# Reshaping a nanobody against a bacterial FHA domain-containing protein

The target, a bacterial FHA domain-containing protein: MIAFFTMGSGPAQSAPKPTPVTITATYDFSTFPDVIGTFTTSGALTISGDSTMHVDLNANGIRAHCVVTLIASDGTIIIHQECQFGSPTPEGRWEIVSGTGAYVNLKGNGSLLMPDDQEAMTGVIY

The starting nanobody, numbered sequentially rather than by an antibody scheme: QVQLQESGGGLVQAGGSLRLSCAASGSTRFITVRGWYRQAPGKQREFVAISYSETTNYAGSVKGRFTISRDNAKNTVYLQMNSLEPEDTAVYYCNVIKPFSAYWGQGTQVTVSA

Structure prediction before any mutation:
Amino acid sequence: MIAFFTMGSGPAQSAPKPTPVTITATYDFSTFPDVIGTFTTSGALTISGDSTMHVDLNANGIRAHCVVTLIASDGTIIIHQECQFGSPTPEGRWEIVSGTGAYVNLKGNGSLLMPDDQEAMTGVIY
Amino acid sequence: QVQLQESGGGLVQAGGSLRLSCAASGSTRFITVRGWYRQAPGKQREFVAISYSETTNYAGSVKGRFTISRDNAKNTVYLQMNSLEPEDTAVYYCNVIKPFSAYWGQGTQVTVSA
């Protein structure tokens, strides 16, 4: 049996307000392309934990797709990163694609930089 | 923070060999990928070879003729080029990747005469 919800408009679902976040991670690249590290956040989130990253290079090494898993005490956040290295000015972007526990509905995106062994993802979550 | 200097280019007759070198200096810790690319006049830059971890990969046009290698003590990557053909004439660039940042050399000219 299908119960019909009343067809009146419910309240419009407002989009969550995008709120600034910084995610910083430090990795041990000795096991590249499957690396481990730690992360911290500031801004909209203030959490920390272990992180993993798997790096998929394309055949000619110009582009990378990475899967990052942030492991906090109350859940996980999975981030996809896209980088292009085929020009003198590499670009990187990140997007939250899923989460568990406290983060099951978390969304976010932004840009990234990785000087040396540290990664800085800046952008917004909502 | 990584500077790259290529050397070893020049003029060679078809069938000959050259070895390119690319010396890295500066902040070279955690370089994870090393590669060679080339650009012929009027063409797009094209992939030649990469090396990361225990993996090497080559463009089909150079497989079996070119070999990428490295000397970690000298922070240097090499491209051994054998059985050169006039179609290999190009400016050759090395690149390295420190995670999500790419660094490029200025290039070295290779000219293969018939």

At the starting site, the nanobody's CDR1 lay against target Phe29, Phe32 and Asp117, while CDR2 and the framework met target Leu57 and the loop around Asn60. CDR3 reached a greasy patch formed around target Met53, Phe85 and Met114, near the acidic Asp116.

All structures and outcomes were computed, and none was confirmed by experiment. Each mutant was built on the best design so far, the template, and replaced it only if it did better. Substitutions always refer to the nanobody.

## 1. Tyr52His/Phe100Tyr

Due to Tyr52His/Phe100Tyr, the predicted interaction was undermined. In CDR2, Tyr52 had covered target Phe32 and Leu57, while Phe100 in CDR3 had occupied the greasy patch. Both replacements were more polar, which may have suited these surfaces poorly, but the mutant had no reliable pose to inspect.

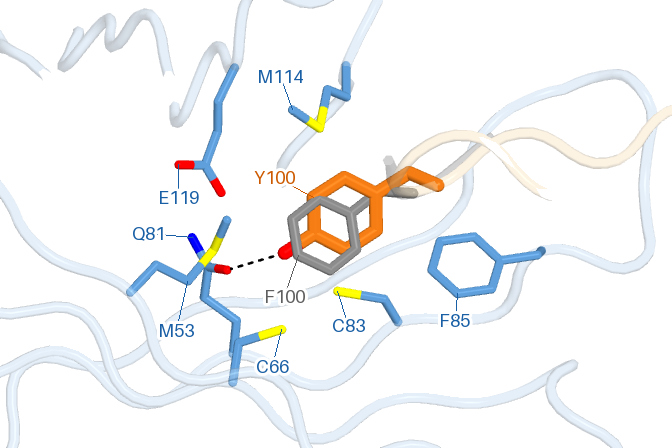
Phe100Tyr near target Met53, Phe85 and Met114, with the old side chain gray, the new one orange and target residues blue. Each close-up shows one of several predicted models, with close polar atoms joined by dashes; the text goes by what most predictions agree on, which may be fewer bonds.

## 2. Thr32Leu/Phe100Leu/Ser101Arg

In silico, the affinity of Thr32Leu/Phe100Leu/Ser101Arg declined. Thr32 in CDR1 had touched target Phe29 and Phe32, and Ser101 had grazed the greasy patch. Removing the Phe100 ring and placing a charge beside it could both have hurt, though the placement was too uncertain to say.

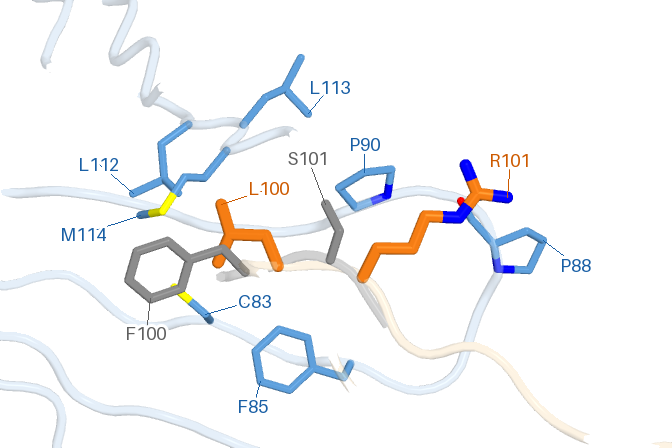
Phe100Leu/Ser101Arg near target Phe85, Pro90 and Met114.

## 3. Phe30Tyr/Val33Tyr

With Phe30Tyr/Val33Tyr in CDR1, modelled engagement was reduced. Phe30 had rested on target Asp117, and Val33 against target Phe32 and Leu57. A tyrosine may have crowded the valine's space, but no dependable complex emerged.

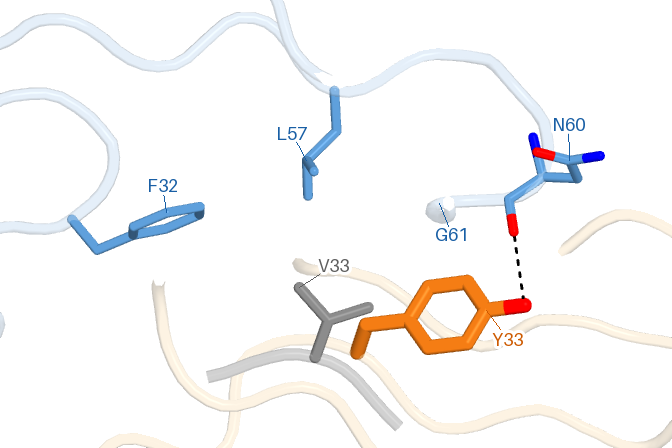
Val33Tyr near target Phe32 and Leu57.

## 4. Ser27Val/Ser53Ile/Pro99Asp

Ser27Val/Ser53Ile/Pro99Asp weakened the predicted interaction. The serines, in CDR1 and CDR2, had made little or no contact, whereas Pro99 in CDR3 had leaned on target Phe29 and Met114. Aspartate seemed a poor partner for those nonpolar groups, although this pose too was unresolved.

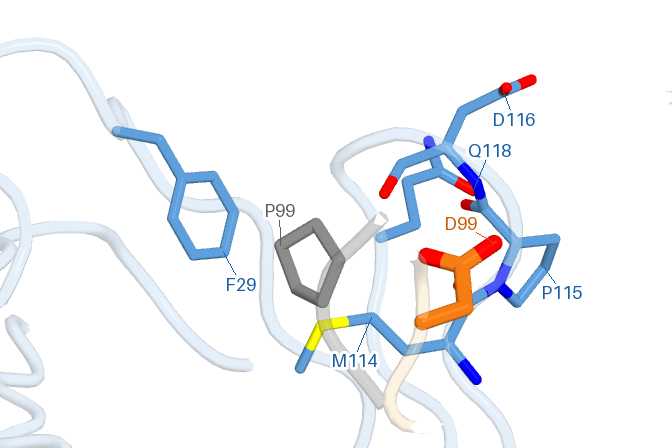
Pro99Asp, laid onto the earlier design's pose, near target Phe29, Met114 and Asp116.

## 5. Thr32Val/Pro99Tyr

The computed affinity of Thr32Val/Pro99Tyr improved greatly, and it became the template. Val32 kept the contacts with target Phe29 and Phe32, offering a methyl in place of a hydroxyl. Tyr99 stayed on target Phe29 and exchanged Met114 for Asp116 and Asp117.

The nanobody's Phe100 also shifted, leaving target Cys66 and reaching Tyr27, Phe29 and Pro90. Better packing around target Phe29 was a plausible cause, but neither substitution could be credited alone.

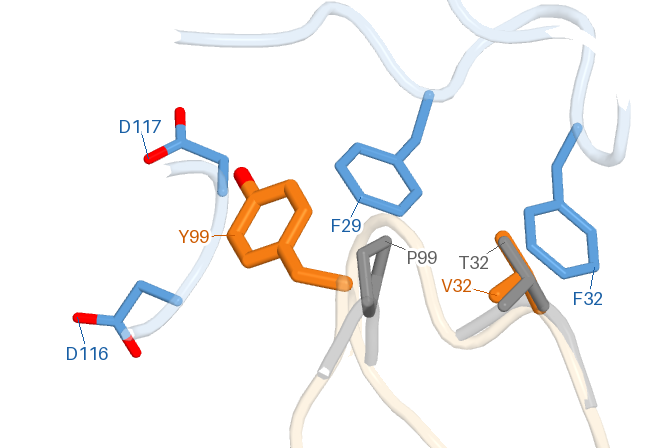
Thr32Val/Pro99Tyr near target Phe29, Phe32, Asp116 and Asp117, with the old binder laid onto the new pose.

## 6. Val32Ser

Val32Ser reduced predicted engagement. Serine still touched target Phe32 but lost Phe29. This single substitution suggested that the position needed enough nonpolar bulk to reach both rings.

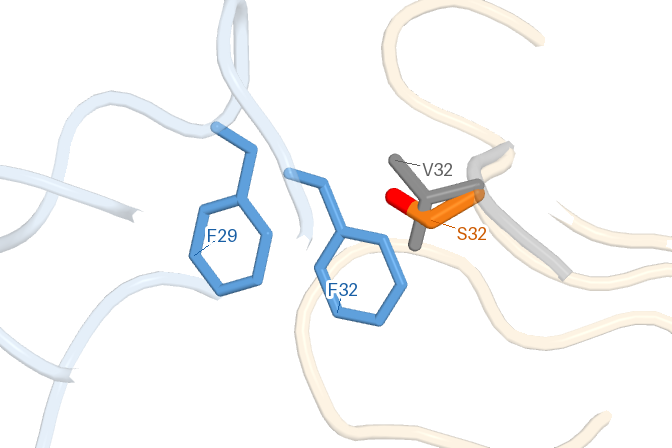
Val32Ser beside target Phe29 and Phe32.

## 7. Phe30His

With Phe30His, the modelled interaction was essentially undisturbed, and the template stayed. Phe30 had by now settled against target Phe29 and Ser30, whereas histidine made no lasting contact. Elsewhere, the nanobody's Phe100 lost its backbone hydrogen bond to target Asp116, while its Tyr37 and Tyr52 gained packing, perhaps in compensation.

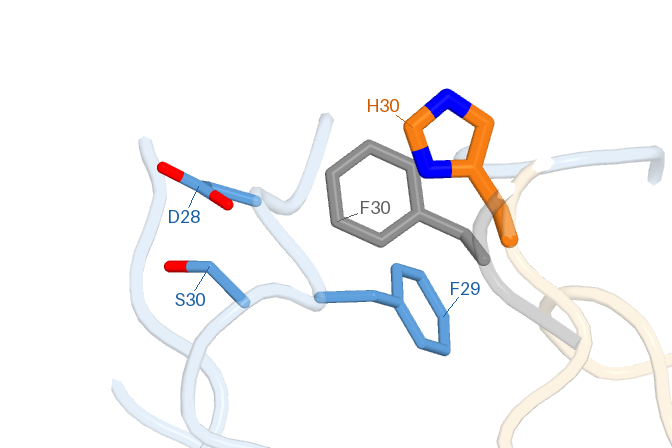
Phe30His near target Asp28, Phe29 and Ser30.

## 8. Val32Met/Ile50Tyr/Tyr99Met

In silico, the affinity of Val32Met/Ile50Tyr/Tyr99Met fell sharply. Both methionines kept their predecessors' partners. In CDR2, Ile50 had touched only target Gly61, but tyrosine spread along the loop from Leu57 to Gly61 and hydrogen-bonded to the backbone of target Asn58.

Meanwhile, Phe100 lost its backbone bond to target Asp116. The larger footprint may have displaced CDR3, or flexible methionines may have fitted less snugly.

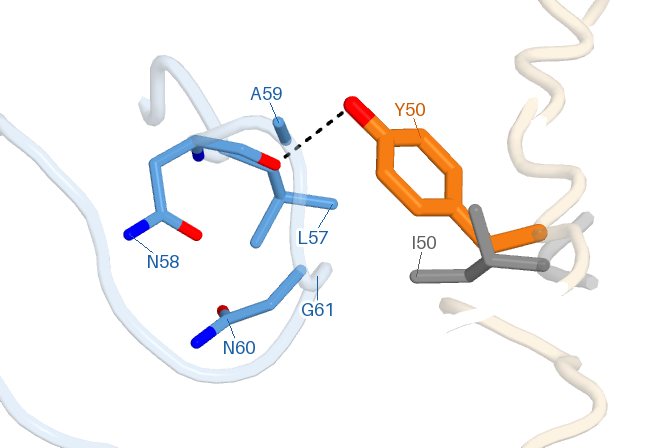
Ile50Tyr beside the target stretch from Leu57 to Gly61.

## 9. Val32Ile/Tyr99Asp/Ala102Leu

For Val32Ile/Tyr99Asp/Ala102Leu, computed engagement was greatly reduced. Ile32 still met both target phenylalanines, and Leu102 in CDR3 added target Phe85 to alanine's contact with Gly86. Asp99 lost target Asp116 and put a negative charge against target Asp117. Repulsion was a likely contributor, although this substitution was not isolated.

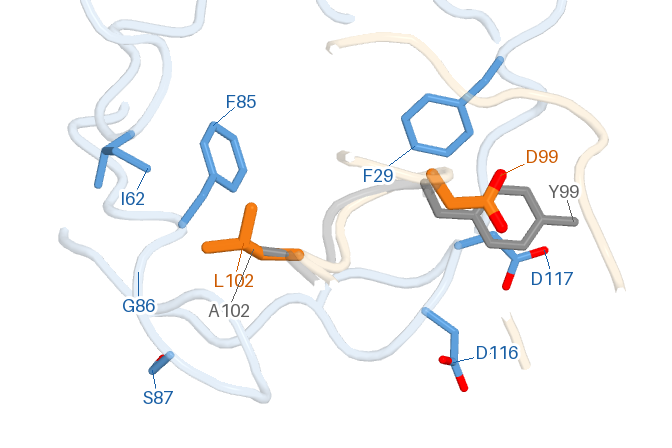
Tyr99Asp/Ala102Leu near target Phe29, Phe85, Gly86, Asp116 and Asp117.

## 10. Phe30Leu

Due to Phe30Leu, the predicted interaction weakened. Leucine retained target Phe29 and Ser30, while the nanobody's Phe100 traded target Tyr27 for Glu119. Since histidine had been tolerated without steady contact, the contacts at position 30 did not explain this loss.

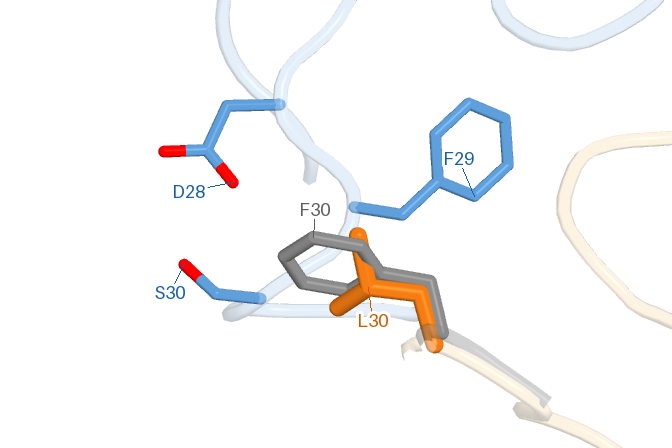
Phe30Leu near target Asp28, Phe29 and Ser30.

## 11. Tyr99Phe

The modelled affinity of Tyr99Phe was on par with the template, so tyrosine stayed. Phenylalanine lay against the same target residues, Phe29, Asp116 and Asp117. The hydroxyl thus appeared dispensable, pointing to the ring as the useful part.

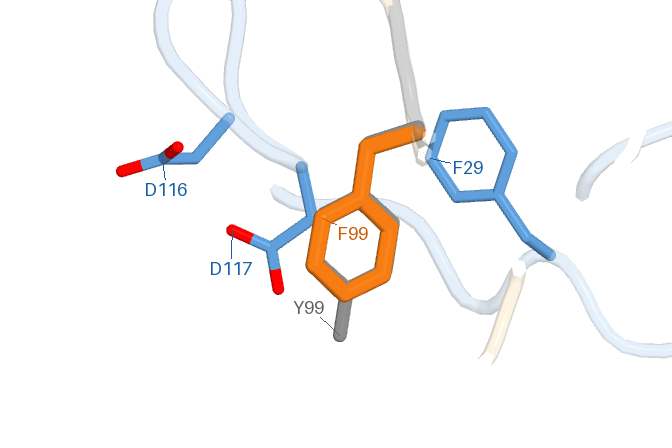
Tyr99Phe beside target Phe29, Asp116 and Asp117.

## 12. Ile97Arg

Ile97Arg improved predicted engagement and was carried forward. This CDR3 residue had simply rested on target Phe85. Arginine kept that packing and added hydrogen bonds to the backbone of target Gly61 and Phe85, while the nanobody's Ser101 gained one to the backbone of target Asp116. Arginine's long stem and hydrogen-donating tip probably let it tie the target loops together.

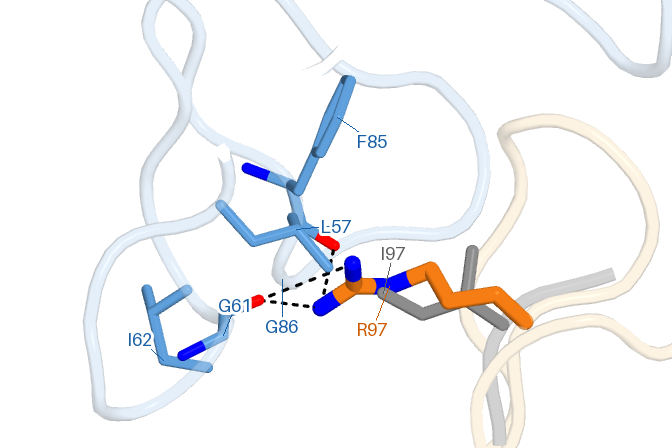
Ile97Arg near target Gly61, Ile62 and Phe85.

## 13. Lys98Arg

Lys98Arg left the computed interaction about the same and was not adopted. In the starting design, this CDR3 lysine had formed a salt bridge with target Asp116, but in the template it had no stable partner. Arginine only brushed that aspartate, apparently too lightly to matter.

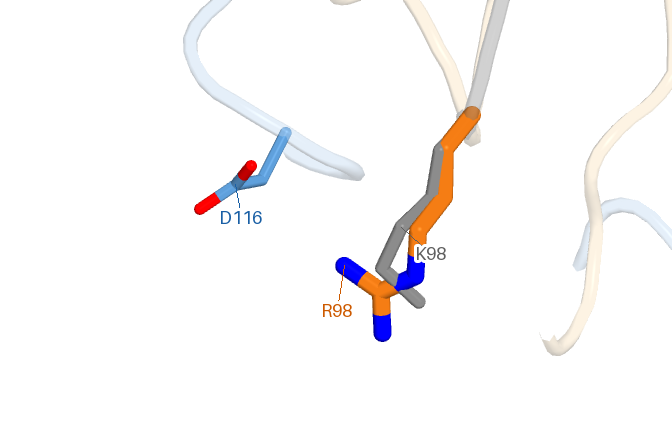
Lys98Arg near target Asp116.

## 14. Ile50Leu/Lys98Arg/Ala102Leu

In silico, the affinity of Ile50Leu/Lys98Arg/Ala102Leu improved, making it the template. Ile50 had only skimmed its target loop, whereas leucine settled on target Asn60, and the nanobody's Asn57 hydrogen-bonded to the backbone of target Ala59. Leu102 kept target Gly86, and the backbone hydrogen bond at this position moved from target Ser87 to Pro88.

Arg98 made no steady contact and had been neutral alone, so the leucines were the likelier contributors. Their shares were unclear, especially as Leu102 had also appeared in a much poorer mutant.

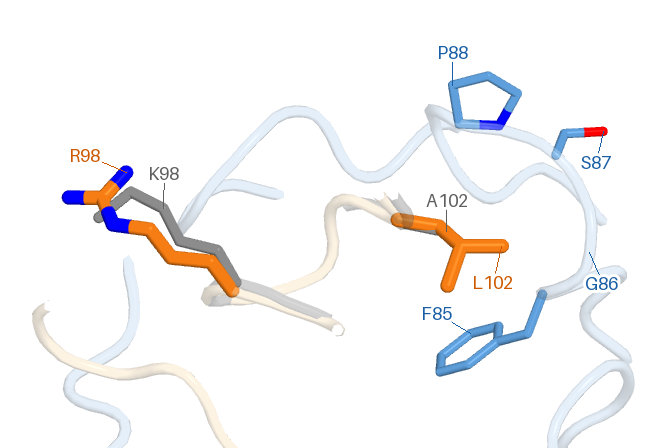
Lys98Arg/Ala102Leu near target Phe85, Gly86, Ser87 and Pro88.

## 15. Val32Ala/Ser101Trp/Leu102Ile

With Val32Ala/Ser101Trp/Leu102Ile, predicted engagement dropped steeply. Alanine, like serine before it, lost target Phe29. Trp101 pressed against target Pro88, Thr89 and Asp116, but gave up serine's hydrogen bonds to that aspartate's backbone and side chain.

Ile102 moved to target Phe85 and lost the backbone bond to Pro88, while the nanobody's Arg97 lost its bond to target Phe85. The new packing apparently could not repay these losses.

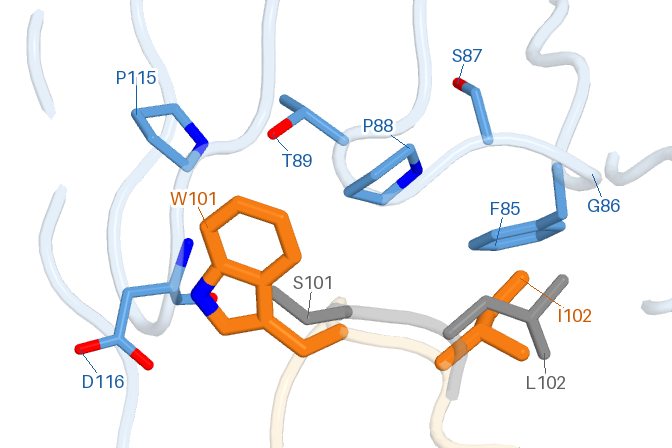
Ser101Trp/Leu102Ile near target Phe85, Pro88, Thr89 and Asp116.

## 16. Val33Trp/Phe100Tyr

Val33Trp/Phe100Tyr severely undermined the modelled interaction. Trp33 left target Phe32 for Gly61. Tyr100 kept most of phenylalanine's partners and hydrogen-bonded to target Glu119, but lost target Tyr27, and neighbouring Ser101 lost its bonds to target Asp116. Extra bulk at either position may have unseated CDR3.

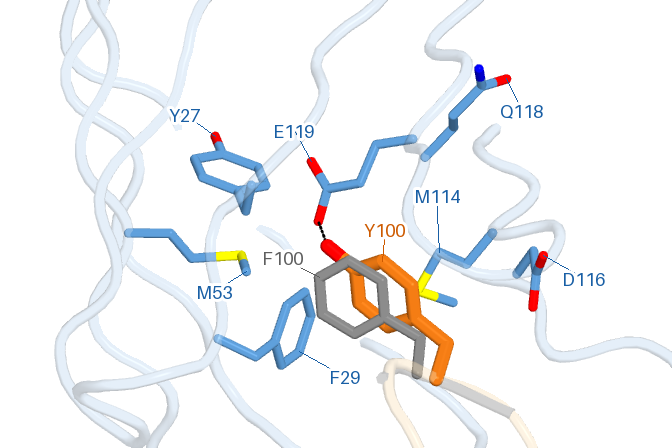
Phe100Tyr near target Tyr27, Phe29, Met53, Met114 and Glu119.

## What the predictions favored

The best design was mutant 14, carrying Thr32Val/Ile50Leu/Ile97Arg/Lys98Arg/Pro99Tyr/Ala102Leu. Its predicted binding was far better than the starting nanobody's, and its interface was modelled with confidence.

Its sequence: QVQLQESGGGLVQAGGSLRLSCAASGSTRFIVVRGWYRQAPGKQREFVALSYSETTNYAGSVKGRFTISRDNAKNTVYLQMNSLEPEDTAVYYCNVRRYFSLYWGQGTQVTVSA

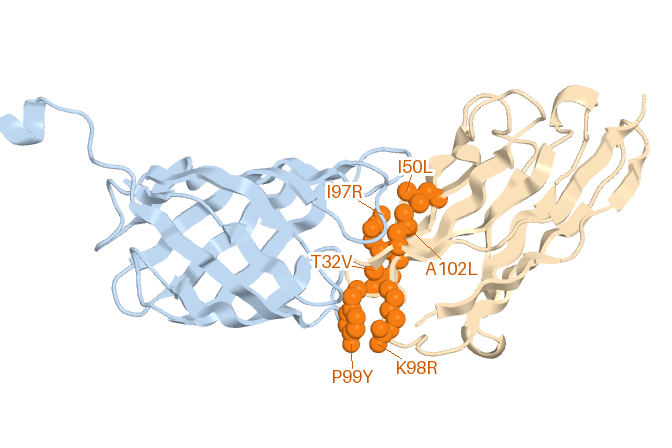
The final complex, with the target pale blue, the nanobody pale orange and side chains that differ from the start as orange spheres.

The predictions favored nonpolar packing around target Phe29 and Phe32, supplied by valines at nanobody positions 32 and 33 and an aromatic ring, tyrosine or phenylalanine, at 99. Phe100 sat at the centre, against target Tyr27, Met53 and Met114. Every mutant replacing it fared worse, though none changed it alone.

Around that core, they favored hydrogen bonds to the target's backbone: Arg97 to Gly61 and Phe85, a small Ser101 to Asp116, and the main chain of Leu102 to Pro88. The nanobody's Tyr37, Phe47, Leu50 and Asn57 held the loop around target Asn60, and its Tyr52 covered target Phe32 and Leu57. Position 98 accepted lysine or arginine.

The clearest substitutions to avoid were serine at 32 and leucine at 30. On evidence from combined changes only, the predictions also disfavored alanine at 32, aspartate at 99, and large aromatics at 33, 50 or 101.